Engineer: What surface of the target does this nanobody cover?

Analyst: A largely helical face of 4a-hydroxytetrahydrobiopterin dehydratase from Myxococcota, with both charged and nonpolar side chains. Every structure and binding outcome here is computed, not measured.

Engineer: The target sequence is: MAKKVDDDAIAAFLKGAEDWSREGDSIVRDFKAASDRDAVRAIGRIADLAIGANHHPELTWVYDSLHIVLSTHDVGGLTKKDLHLAGCIDDVLADTPSA

The starting binder is: QVQLQESGGGLVAAGGSLRLSCAASGNISSIKLMGWYRQAPGKERELVASINIVDYTNYADSVKGRFTISRDNAKNTVYLAMASLKPEDTAVYYCAAARRWYGTPYVSDPSNYNYWGQGTQVTVSS

Predicted structure:
């Protein structure tokens, strides 16, 4: 079963992942790609990561902009899967042309 | 310029246990993922287990339930606790580290790892 990550571990993660912020039981990130095509390519790579981890973000796409939300509803908070995916997503977005 | 040093290998009887250690030194702040690979004679190098800096782990199916990967951040060391060892686990075990957040399936591709140790032999006798 998934275990909630304690607040100190979340804070330590966020200190090194400045584009993510905590909102309640979730962490969120916004990203503006250089184009809608770049945004779609990032979505595809994020989807591959989510499938591989068997854990899926909420993802909102509007033109060139992405809004990404990670949480684990089973535990009412964040788990290692959320933090793992946030790190993986950061690498994808670092490789994605941005506005 | 990361150095990885494995220790803890040796000869053990089937059903026995060993604990491998991998100490990392150098510019380790960029490391996001560490893992153990193994290579038996005539076989390709394969992922055994991995752990990242948020303690997310992966295991090869052949070792699930028998091997446990863990880390001690204060010592910059990753461990592989191996239990219920079988002759099929005989191999050279390599520590590896990557600067990126790899998950499935990329975590299993040895070309994604930036740094490698020299390996430690594990031999399981029947």

Where do they meet?

Analyst: In the binder's CDR2, Asn52 hydrogen-bonds to target His84, while Val54, Asp55 and Tyr56 cover the target's Lys80, Lys81, Leu83 and His84. In CDR3, Arg100 forms a salt bridge with target Asp95, Trp101 lies across target Phe13, His84, Gly87, Cys88 and Asp91, and Thr104 touches target Gly52. Edits are to the binder, and each variant is compared with the reference, the best design so far.

Engineer: Does the variant with V54W and T104S retain less affinity than the reference?

Analyst: Yes, far less is predicted. Val54 fits against target Leu83 and His84, and Thr104 against Gly52, but the variant has no reliable placement. Tryptophan may crowd the first site, or serine may miss threonine's methyl at the second.

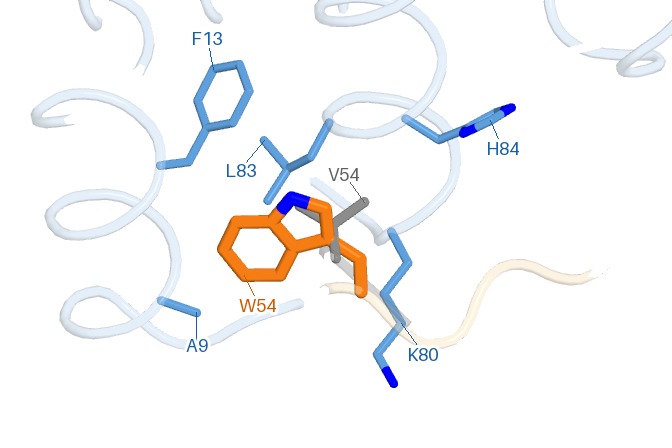
V54W near target Lys80, Leu83 and His84, with the old side chain gray, the new one orange and target residues blue. These views use one predicted model apiece and draw its polar contacts as dashes; a bond that most other predictions lack is treated as absent in the text.

Engineer: How would G103P change engagement with the target?

Analyst: It weakens predicted engagement. Gly103 only grazes target His84 and Cys88. Proline rests against Leu49 and Cys88, but binder Thr104 leaves Gly52, perhaps because the rigid ring reshapes the loop.

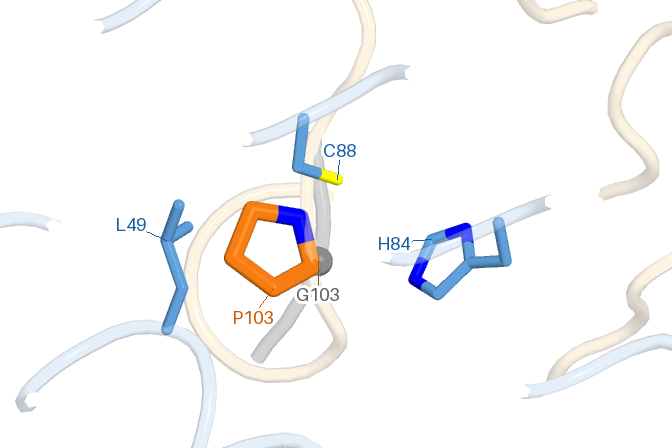
G103P with target Leu49, His84 and Cys88.

Engineer: Would V54I with Y56L tighten or loosen the grip?

Analyst: Loosen it greatly, by prediction. Ile54 keeps valine's partners and adds target Lys80, including a backbone hydrogen bond, while Leu56 trades Lys81 for Lys80. Elsewhere, binder Asp55, Trp101 and Thr104 lose their close fit with Lys80, Asp91 and Gly52, respectively. Those losses may outweigh the local gains.

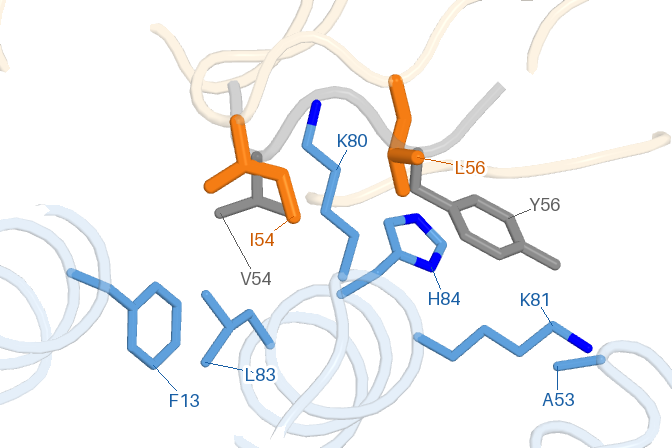
V54I and Y56L among target Lys80, Lys81, Leu83 and His84.

Engineer: Is D55S with Y56N harmful or helpful to the complex?

Analyst: Very harmful, as modelled. Asp55 leans on target Lys80 and Tyr56 on Lys81 and His84, whereas the variant's position is uncertain. Losing a negative charge near lysines could matter, as could losing the aromatic ring.

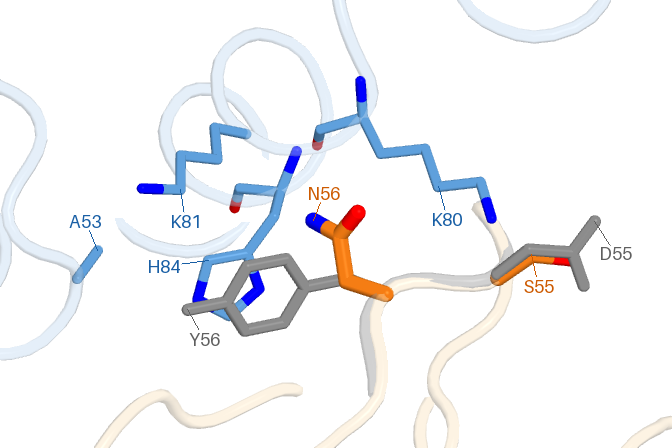
Y56N and D55S laid onto the earlier design's pose, near target Lys80, Lys81 and His84.

Engineer: Is Y56S with W101M something I'd regret ordering?

Analyst: Probably; predicted binding gets much worse. No dependable arrangement emerges. Serine is likely too short to replace Tyr56 against target His84, and flexible methionine may not cover Trp101's broad patch from Phe13 to Asp91.

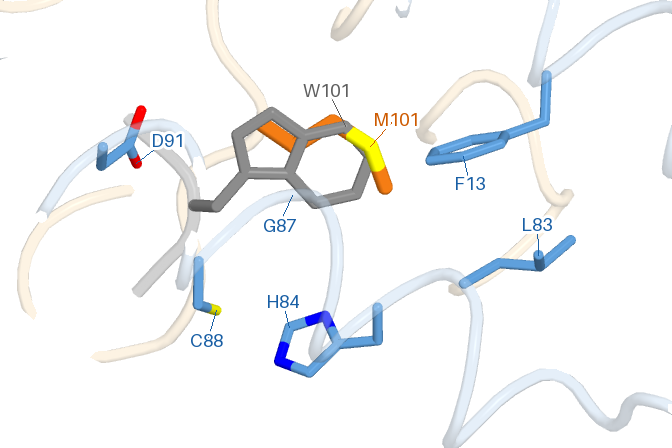
W101M with target Phe13, His84, Gly87, Cys88 and Asp91.

Engineer: Tell me what G103N does to affinity.

Analyst: It lowers predicted affinity. Asparagine makes no lasting contact where glycine brushes target His84 and Cys88. Binder Tyr102 gains Leu49 and Cys88, but Thr104 again leaves Gly52. Together with the proline result, this suggests the loop depends on glycine's small size or backbone freedom.

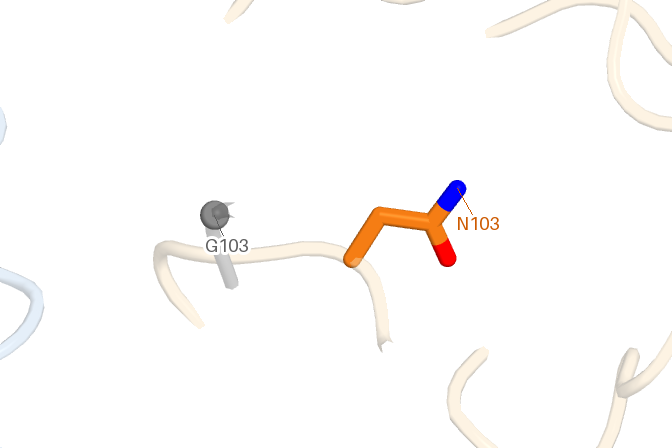
G103N, with the old binder laid onto the new pose and no target residue near enough to draw.

Engineer: Does the variant with Y56F and R100S retain less affinity?

Analyst: Yes, much less is expected. Phe56 keeps target Lys81 and His84 and adds Ala53, though binder Asp55 leaves Lys80. Ser100 hardly reaches Asp91 and lacks arginine's salt bridge to Asp95. That lost charge pair is the likelier cause, but neither edit appears alone.

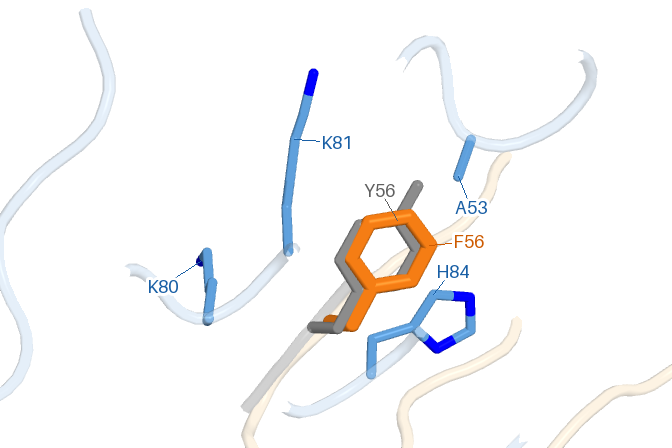
Y56F with target Ala53, Lys80, Lys81 and His84.

Engineer: How would Y56V with Y102A change engagement?

Analyst: It strengthens predicted engagement, and this variant becomes the reference. Val56 keeps target His84 and swaps Lys81 for Lys80, which binder Asp55 stops resting against. Tyr102 only skims His84, whereas Ala102 makes a backbone hydrogen bond to Asp91. Smaller side chains may let the loops settle closer, though the credit belongs to the pair.

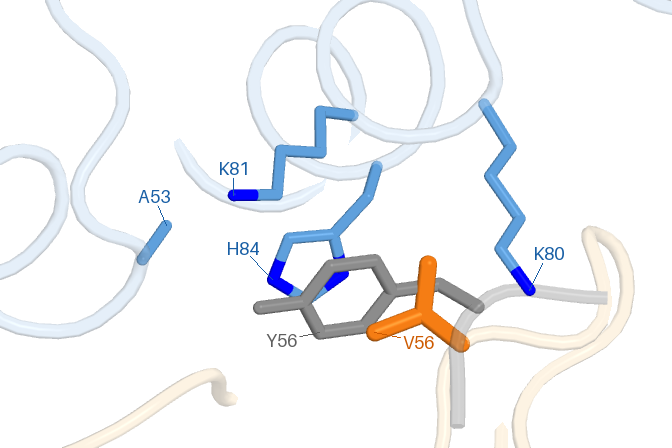
Y56V with target Ala53, Lys80, Lys81 and His84.

Engineer: Would W101Y with G103W tighten or loosen the grip?

Analyst: Loosen it sharply, the predictions say. The variant has no trustworthy fit. Tyrosine shrinks the ring system over target Phe13, Gly87 and Cys88, while tryptophan may overfill the spot where Gly103 lightly meets Leu49, His84 and Cys88.

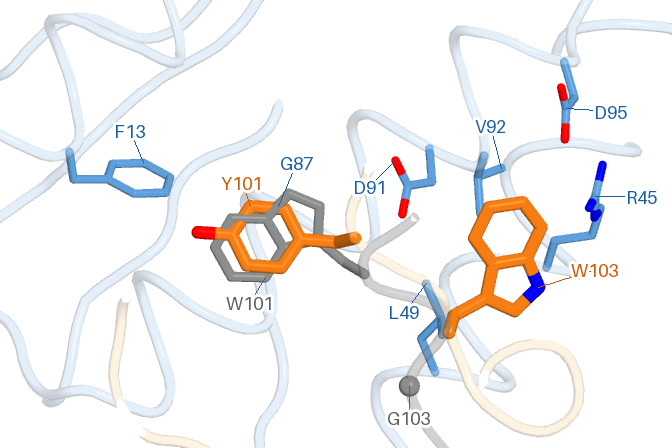
W101Y and G103W near target Phe13, Leu49, Gly87 and Asp91.

Engineer: Is V56P with P105G harmful or helpful?

Analyst: Very harmful in the prediction. In the reference, Val56 sits against target Lys80 and His84, and Pro105 against Asp48. The variant's placement is unresolved. Stiffening CDR2 or loosening CDR3 could each disturb the fit.

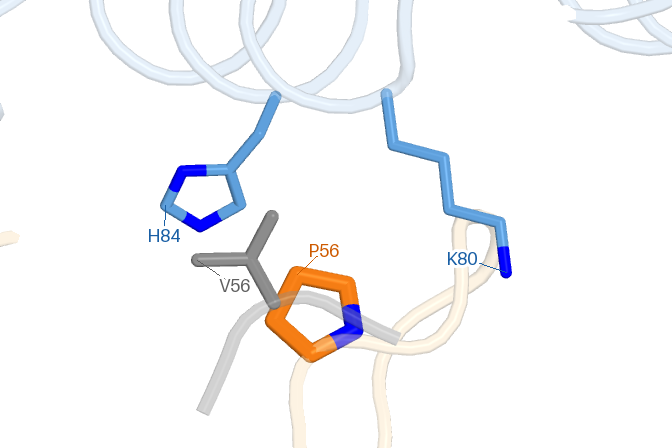
V56P with target Lys80 and His84.

Engineer: Would I regret ordering Y106N?

Analyst: Probably; computed binding gets far worse. Tyr106 hydrogen-bonds to target Asp48 and lies against it and Leu49. Asparagine is polar too, but apparently too short: it holds no stable contact, and binder Thr104 loses Gly52.

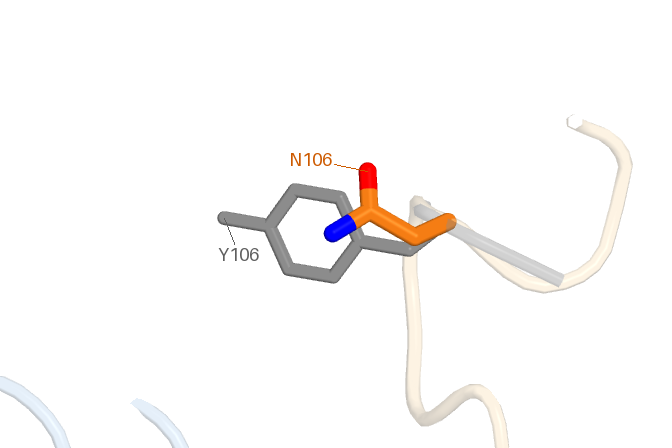
Y106N, with the old binder laid onto the new pose and no target residue within drawing range.

Engineer: Tell me what T104V does to affinity.

Analyst: It raises predicted affinity, so it joins Y56V and Y102A in the reference. Both residues touch target Gly52, so the contacts alone don't explain the gain. Valine replaces a hydroxyl with a methyl, which plausibly costs less to bury against a glycine.

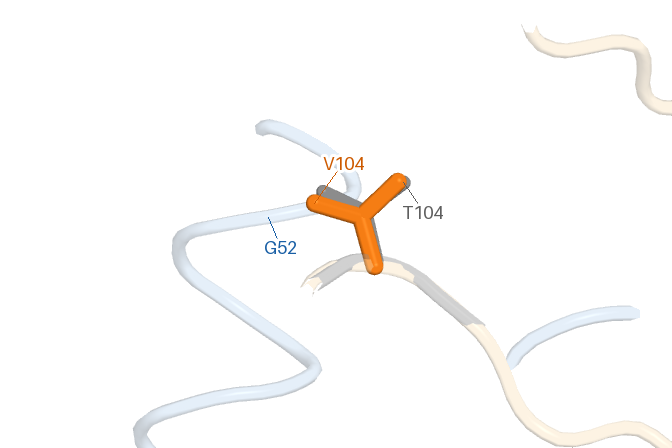
T104V with target Gly52.

Engineer: Does the variant with V56I and W101V retain less affinity?

Analyst: Yes, far less by prediction, with no convincing docked position. Isoleucine adds just one carbon beside target Lys80 and His84, while valine removes the whole ring system spanning Phe13 to Asp91. The second seems the bigger disruption, though this variant cannot separate them.

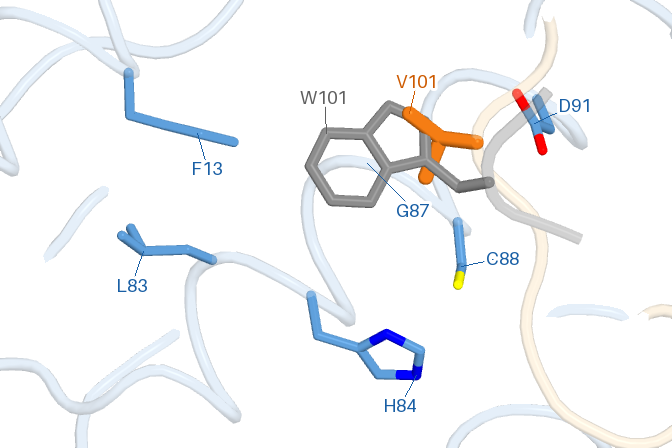
W101V laid onto the earlier design's pose, near target Phe13, His84, Gly87, Cys88 and Asp91.

Engineer: How would Y106G change engagement?

Analyst: It greatly weakens modelled engagement. Tyrosine's hydrogen bond to target Asp48 and its contact with Leu49 vanish. Binder Val104 also leaves Gly52 and Pro105 leaves Asp48, suggesting that the ring holds this whole stretch in place.

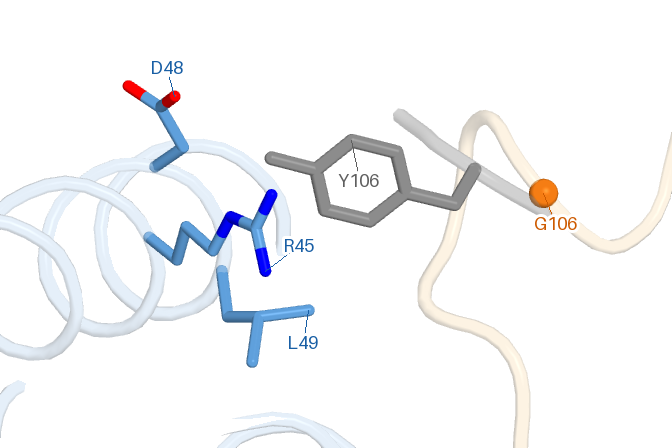
Y106G with target Arg45, Asp48 and Leu49.

Engineer: Would V54I with W101Y tighten or loosen the grip?

Analyst: It is expected to loosen it a great deal. The contacts of Val54 with target Leu83 and His84, and of Trp101 with its patch, give way to an uncertain placement. Both edits appear in earlier poor variants, always with a partner, so either could be responsible.

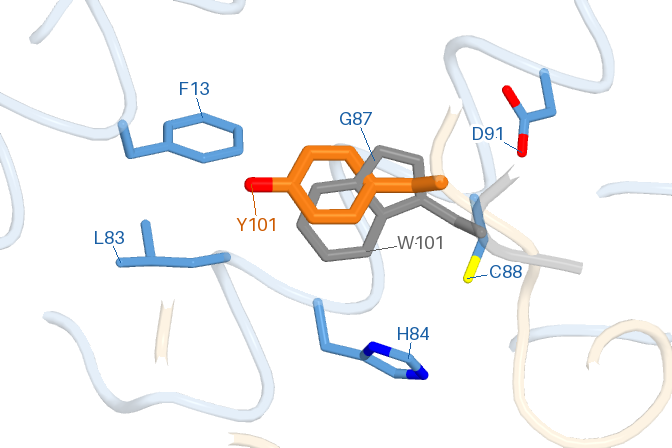
W101Y with target Phe13, His84, Gly87, Cys88 and Asp91.

Engineer: Is Y106M harmful or helpful?

Analyst: Very harmful, as computed. Methionine cannot supply tyrosine's hydrogen bond to target Asp48, and it keeps no hold on Leu49 either. Binder Val104 and Pro105 lose their contacts too. Nonpolar length alone seems insufficient here.

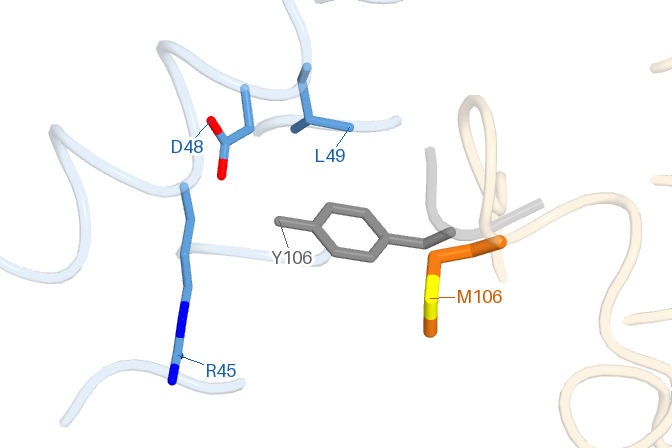
Y106M with target Arg45, Asp48 and Leu49.

Engineer: Which design comes out best overall?

Analyst: The one carrying Y56V, Y102A and T104V. It is predicted to bind better than the start, with a confidently modelled interface in which binder Asp55 also makes a backbone hydrogen bond to target Lys80.

Its sequence is: QVQLQESGGGLVAAGGSLRLSCAASGNISSIKLMGWYRQAPGKERELVASINIVDVTNYADSVKGRFTISRDNAKNTVYLAMASLKPEDTAVYYCAAARRWAGVPYVSDPSNYNYWGQGTQVTVSS

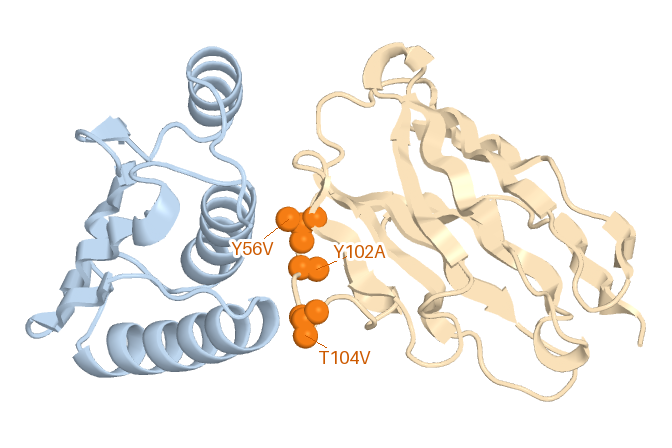
The final complex, with the target pale blue, the binder pale orange and side chains that differ from the start as orange spheres.

Engineer: So what does this target want from a binder?

Analyst: The predictions favor tyrosine at binder position 106, with a hydroxyl for target Asp48 and a ring for Leu49, along with glycine at 103 and nonpolar valine at 104 against Gly52. Single edits support those choices. Paired edits suggest keeping Trp101 across the patch around target Gly87 and Cys88, positively charged Arg100 opposite Asp95, and Pro105 beside Asp48. Compact Val54 and Val56 suit the surface around target His84, alongside the untested hydrogen bond from binder Asn52, while Ala102 offers its backbone to Asp91. The predictions argue against shrinking Trp101, removing Arg100's charge, enlarging Val54, adding a side chain at 103 or replacing Tyr106.